The target was a MerR family transcriptional regulator from Actinomycetes. Its site was a mostly helical surface with adjoining loops, mixing hydrophobic and charged side chains, and the binder was a nanobody.

Target sequence: MNATELLATDRRAAIAAHHPELEPIDPDLLCLLELPDDLPEQLSIAEASELTGLTAHTLRYYERIGLVDVRRDTAGYRSYDRRAMARIVFISRLRASGMPIGTISHYLELVLEGDHTAPQRLALMQEHRDRIQRQLRDLQLALAVTDYKITVYGGTAAP

Starting nanobody: QVQLVESGGGLVQAGDSLRLSCAASGRTYDLLAMGWFRQAPGKERERVASILDFSDRTDYADSVKGRFTISRDNAKRTLYLQMNTLKPEDTAVYYCAAEGSYFGTYWGQGTQVTVSS

Predicted complex (target, then binder):
């Protein structure tokens, strides 16, 4: 375990100590926040598209509206470094859970404006949590129906 | 995840300039914004300046606009605050802060800036 990983562990413990109402995030879910260690230093738009599952159109769109800073290589082609990839994944996770692109932009403006916008940022996150909870209930139903079908066709639904 | 270490504080005269630095280490690629905050004795901590991690968008407290400039060097993972035309009311402990994409705010230990009249 390197010093950065130790500091991250200490930071989570410190957050829990100051905010005891927060439930610990499942360590298995936290692994999903990590970019691969073997990620190339620079990716083409095609490589970024394949890794993220996003279309090249979507990647260019994120750059066009100012949500990610994308550099160009010596030949003039888009080059995605680790910072750009982390940003793209973050934005995509918010969008996949139902946050509109305009709301993402607004949230980032509030972050830039500092501490006094914390109540507005709280309200945005509370609304988004409700949206996620509705999605979760829908997915739980879909999973239950799927498990039933698997069983009916002679399979075994895994836990 | 991110460790922040400030430097560059000290005692200066009114009208002088001072440059604060904040060295960031750890997983610095996964941040939304960085900024400088300050706290004078008996007062609440206030934001001084902030910058988005993914653009050059900046924001400043009204009390420092035109005098202070925030900047960063992504290659060195360093955040700067250039403070010009310092006034005694700028006296405070200055903190570097970073807002994480998934986690909360990371804070440095602070550096004292004292401006004498």
């Amino acid at each position: 375990m390197n010093a950065t990983e130790l500091l991250a562990t200490d930071r989570r413990a410190a957050i829990a100590a100051h905010h005891p109402e927060l439930e610990p995030i499942d360590p298995d879910l936290l692994c999903l926040l990590e970019l691969p260690d073997d990620l190339p230093e620079q990716l083409s738009i095609a490589e970024a598209s394949e890794l993220t599952g996003l279309t090249a159109h979507t990647l260019r769109y994120y750059e066009r509206i100012g949500l990610v800073d994308v550099r160009r290589d010596t030949a003039g082609y888009r080059s995605y470094d680790r910072r750009a990839m982390a940003r793209i994944v973050f934005i995509s996770r918010l969008r996949a859970s139902g946050m509109p692109i305009g709301t993402i932009s607004h949230y980032l403006e509030l972050v830039l404006e500092g501490d006094h916008t914390a109540p507005q940022r709280l309200a945005l996150m509370q609304e988004h949590r409700d949206r996620i909870q509705r999605q979760l209930r829908d997915l739980q139903l879909a999973l239950a129906v799927t498990d039933y079908k698997i069983t009916v066709y002679g399979g075994t639904a895994a836990p | 995840q991110v460790q922040l270490v400030e430097s560059g504080g000290g005692l200066v005269q009114a009208g002088d300039s001072l440059r604060l630095s904040c060295a960031a280490s750890g997983r610095t690629y996964d941040l939304l914004a960085m900024g400088w905050f300050r706290q004078a004795p008996g007062k609440e901590r206030e934001r001084v300046a902030s910058i988005l991690d993914f653009s050059d968008r900046t924001d400043y407290a009204d009390s420092v606009k035109g005098r202070f400039t925030i900047s960063r060097d992504n290659a060195k993972r360093t955040l700067y605050l250039q403070m010009n035309t310092l006034k005694p009311e700028d006296t405070a402990v200055y903190y570097c802060a970073a807002e994480g994409s998934y986690f909360g705010t990371y804070w440095g230990q602070g550096t004292q800036v004292t401006v004498s009249s």

Numbering runs sequentially along each chain and follows no antibody scheme. Structures and outcomes alike came from computation, not from experiment. Each variant made substitutions in the parent, the best nanobody up to that point.

Introducing D53W+F54H gave a large decline in predicted binding. In the parent's CDR2, D53 formed a salt bridge with target R83, while F54 lay against target G66, L67, R87 and L108. The variant could not be placed reliably. Losing the charge pair and making a hydrophobic contact more polar may both have hurt.

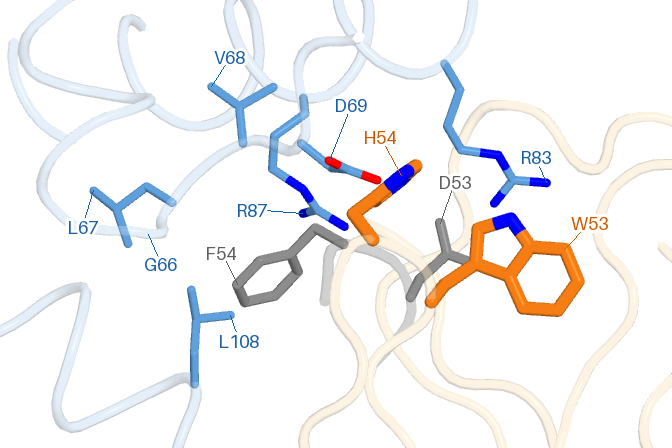
F54H and D53W overlaid on the parent's pose near target L67, R83, R87 and L108, with old side chains gray, new ones orange and target residues blue. In every panel, a dashed line is a polar contact in that particular model; the text counts only contacts that most of the models share.

Predicted binding after L31A+Y102Q+Y106H was much weaker. Binder Y102 had rested on target L33, F90 and R93, hydrogen bonding to the last, and binder Y106 had met target R11. Binder L31 bonded to target R87 through the backbone, which alanine could in principle preserve. The aromatic replacements were thus likelier causes, though no dependable pose emerged to check this.

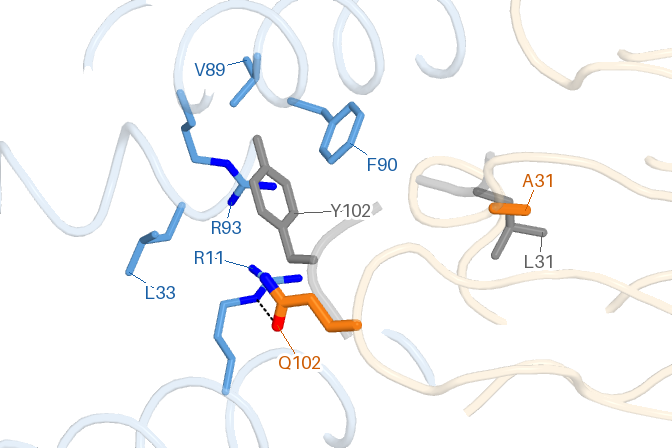
Y102Q and L31A, shown with target L33, V89, F90 and R93.

Against the target, the G26L+R57G form was predicted to perform far worse than the parent, and its placement was uncertain. R57G removed a salt bridge to target E109 and packing against target L112. Binder G26 had no consistent partner, but leucine there could have strained CDR1.

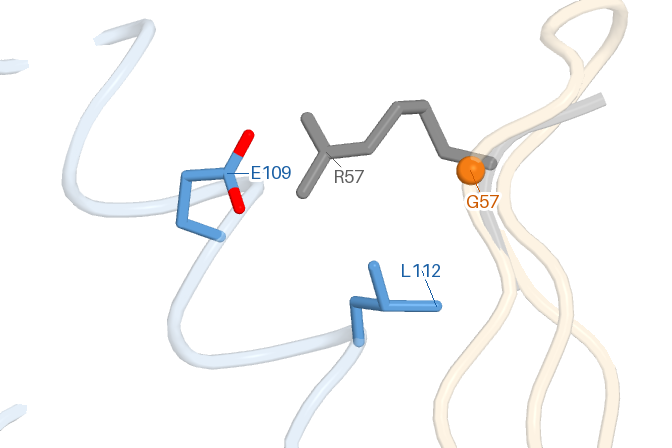
R57G superimposed on the parent's pose beside target E109 and L112.

Introducing T28I+L32R brought a steep fall in predicted binding and left no trustworthy pose. Binder T28 only grazed target R83, whereas binder L32 sat among target F90, Y107, L108 and V111. Putting a charge into that hydrophobic cluster was the more plausible problem.

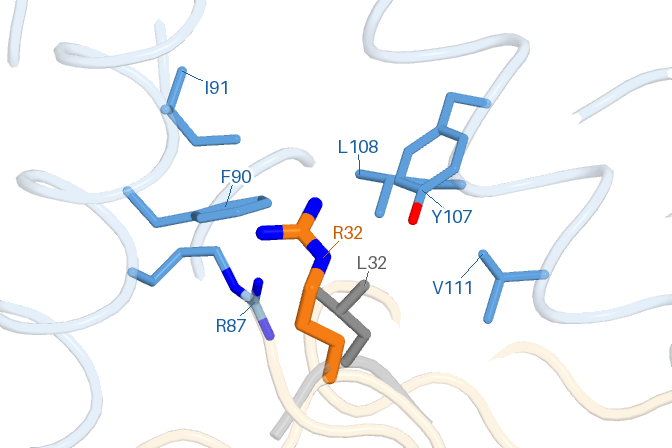
L32R laid onto the parent's pose among target F90, Y107, L108 and V111.

Modelled binding after Y29F+Y102L+T105Y was much weaker. Binder Y29 had leaned on target R82, R83 and A86, and binder T105 had made a backbone hydrogen bond to target R11. Y102L removed both the ring beside target F90 and the hydroxyl available to target R93. Without a settled pose, the three effects could not be separated.

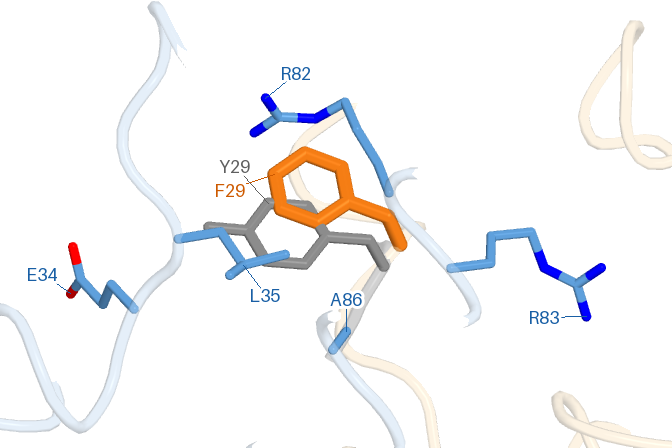
Y29F beside target R82, R83 and A86.

The Y29W+F54I+S55K form was predicted to perform better than the parent, and replaced it. W29 retained target R82 and R83 but not A86, and the smaller I54 retained target L67 and R87 but not G66 or L108. Where S55 had lacked a steady partner, K55 lay against target D69 and made a backbone hydrogen bond to it. Elsewhere, binder D30 and R45 gained salt bridges to target R11 and D115, respectively, although binder R27 approached the like charge of R11. The new polar contacts may have outweighed the lost packing.

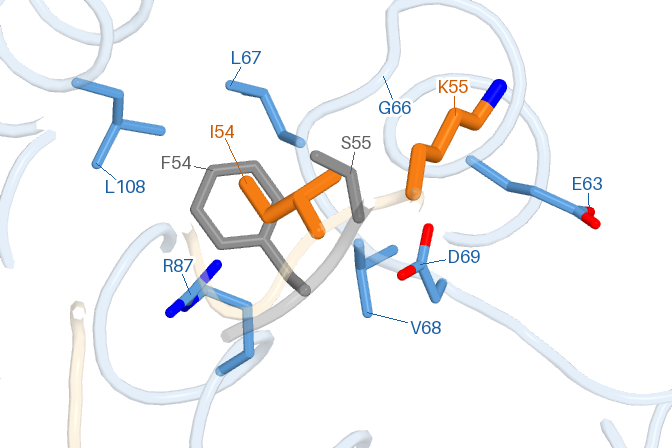
F54I and S55K with target G66, L67, D69, R87 and L108.

Introducing L32P+L52F+Y102W into this new parent caused a large drop in predicted binding, with no reliable placement. Binder L32 and L52 had together covered target Y107, L108, V111 and L112. Proline may have distorted CDR1, while the larger side chains at binder positions 52 and 102 may have crowded their sites.

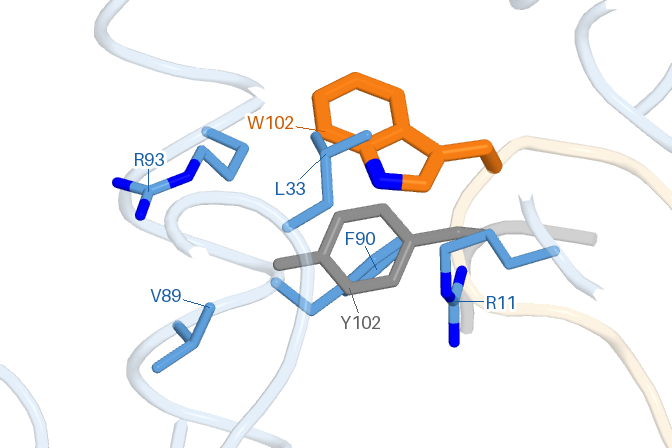
Y102W near target L33, V89, F90 and R93.

Computed binding after W29F+E99F was far weaker. Binder W29 had packed against target R82 and R83, and binder E99 had only brushed target V111. A smaller ring at 29 or a disturbed CDR3 might have mattered, but the pose was unresolved and the old contacts did not explain so large a loss.

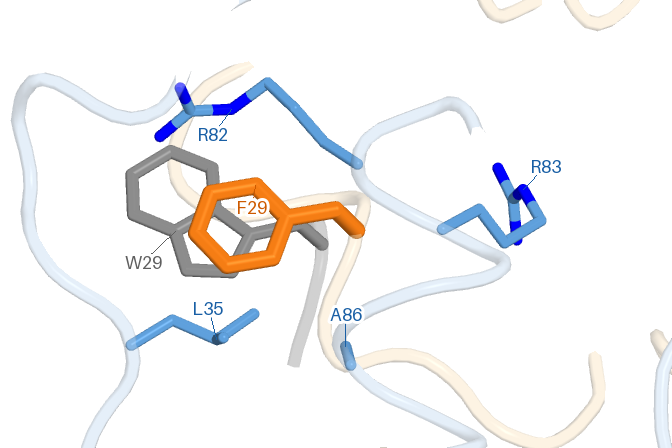
W29F alongside target L35, R82, R83 and A86.

Against the target, the D59K+Y102F form performed better in the prediction and became the parent. K59 kept the contact with target L112 and added a salt bridge to target E113, a sensible match for this acidic edge. F102 gave up the tyrosine's hydrogen bonds but held target L33, F90 and R93 and added V89, suggesting that the hydroxyl was dispensable. Binder R47 also gained a salt bridge to target E113, while binder L32 lost touch with target V111.

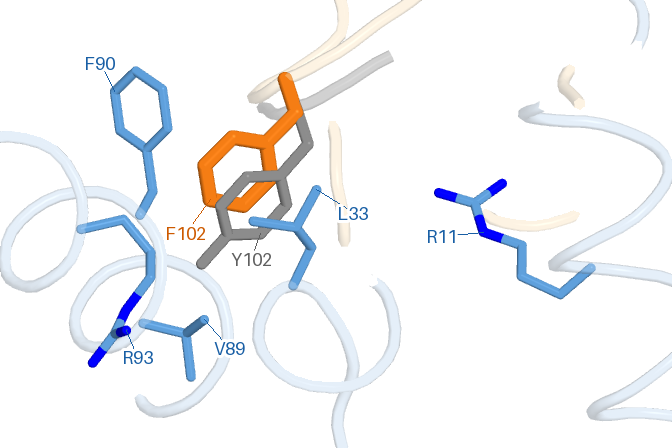
Y102F among target L33, V89, F90 and R93.

Introducing L31W+D53Q sharply reduced predicted binding, and no convincing pose remained. Binder D53 had formed salt bridges with target R83 and R87, which neutral glutamine could not reproduce. A bulky tryptophan might also have disrupted the backbone hydrogen bond between binder position 31 and target R87.

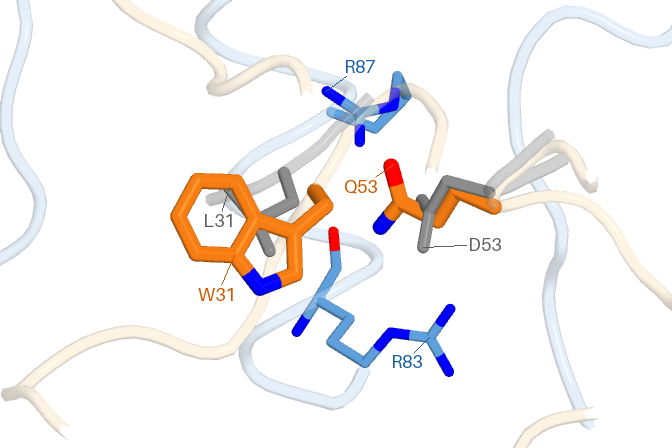
D53Q and L31W overlaid on the parent's pose by target R83 and R87.

Predicted binding after I51T+D53G was stronger, and both substitutions were carried forward. T51, like the isoleucine, scarcely reached target L112. G53 surrendered the salt bridges and only skimmed target D69, so lost charge alone was unlikely to explain the preceding variant. Target R87 now made backbone hydrogen bonds with binder L32 and L52 in place of L31. Binder L32 also gained target Y107, while binder I54 left target R87 and binder K55 lost its bond to target D69. Glycine may have allowed the loops to resettle, though its effect was not isolated.

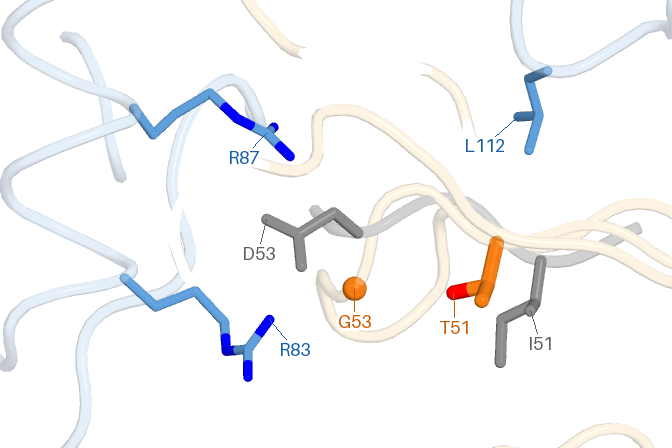
D53G and I51T with target R83, R87 and L112.

The D30Y+L52W form was predicted to fare far worse than this parent and could not be positioned with confidence. D30Y removed the salt bridge to target R11. Binder L52 had touched target L112 and bonded through the backbone to target R87, an arrangement that tryptophan may have been too large to keep.

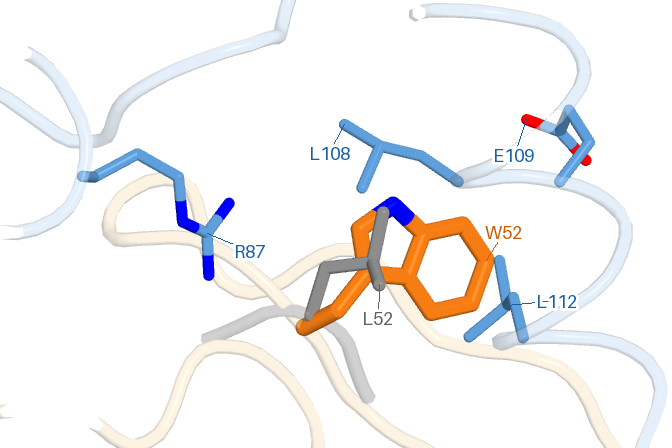
L52W superimposed on the parent's pose near target R87, L108, E109 and L112.

Introducing I54H+S101L produced a large decline in modelled binding. I54 had spanned target L67, V68 and D69, but H54 reached only D69. L101 added target A86 to its contact with F90, yet binder L32 lost target F90, and binder F102 lost target V89 and R93. A new salt bridge from binder E99 to target R121 apparently did not offset the poorer packing.

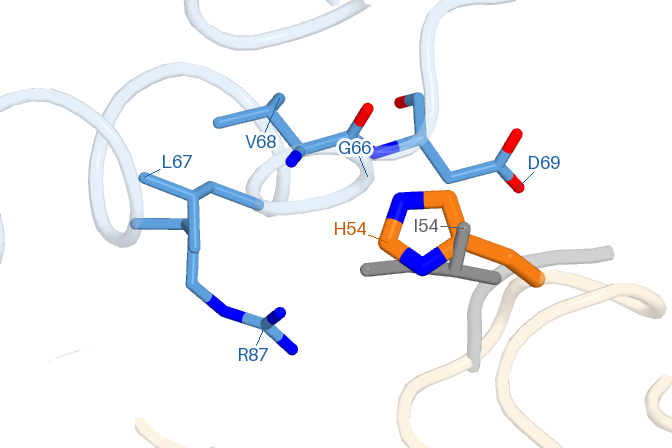
I54H beside target L67, V68, D69 and R87.

Predicted binding after I54F+K59D+F102L was much weaker, with no dependable pose. K59D put an acid where lysine had paired with target E113, and F102L removed the ring beside target F90. Binder F54 and D59 had both been accommodated in the starting design, which cast suspicion on the leucine, but they may no longer have suited the altered CDR2.

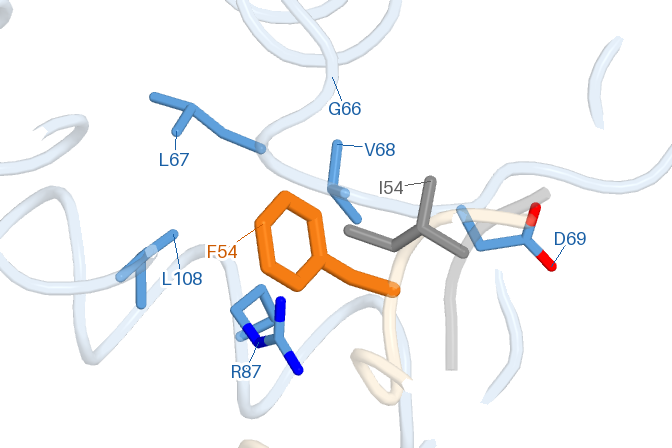
I54F laid onto the parent's pose by target L67, V68, D69 and R87.

Against the target, the I54T+F103W form was predicted to perform far worse than the parent. T54 kept only target D69. F103 had nestled among target R11, I15, I25, L30 and L33, whereas W103 met just R11 and A14. Despite some new contacts elsewhere, threonine seemed too small and polar for its site, and tryptophan too large for its pocket.

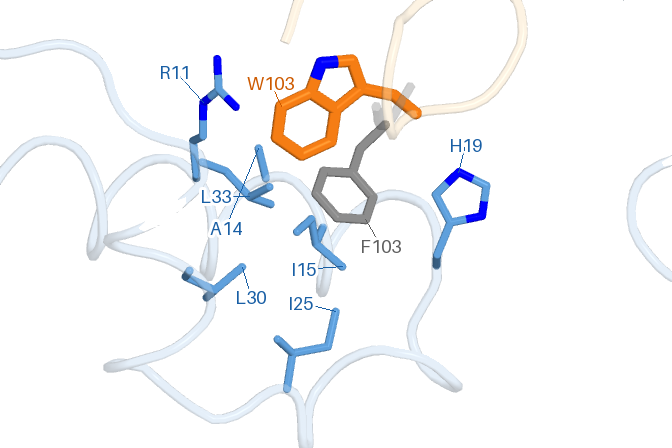
F103W with target R11, A14, I15, I25, L30 and L33.

The best design overall carried Y29W+I51T+D53G+F54I+S55K+D59K+Y102F and was predicted to bind far better than the start.

Final sequence: QVQLVESGGGLVQAGDSLRLSCAASGRTWDLLAMGWFRQAPGKERERVASTLGIKDRTKYADSVKGRFTISRDNAKRTLYLQMNTLKPEDTAVYYCAAEGSFFGTYWGQGTQVTVSS

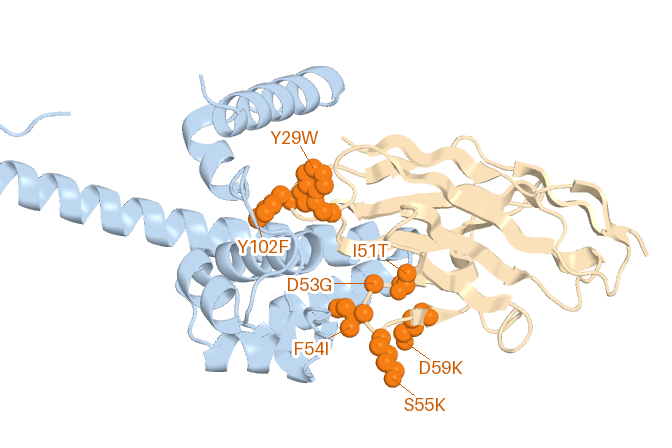
The whole final complex, with the target pale blue, the binder pale orange and side chains that differ from the start as orange spheres.

For this target, the predictions favored closely fitted hydrophobic side chains. These were leucine at binder position 32 against target F90, Y107, L108 and V111, leucine at 52 against target L112, and isoleucine at 54 along target L67 to D69. In CDR3 they favored phenylalanine at 102 beside target F90 and at 103 among target I15, I25, L30 and L33. Glycine at binder position 53 accompanied backbone bonding to target R87, and tryptophan at 29 rested on target R82. Around this core, charges were complementary: binder D30 faced target R11, while binder R45, R47, R57 and K59 faced the acidic stretch of target E109, E113 and D115.

Because substitutions always came in groups, the cautions remained inferences. The predictions disfavored variants with charge or proline at binder position 32, polar residues at 54, aromatics at 52, tryptophan at 102 or 103, no ring at 102, or broken salt bridges at 30, 57 and 59.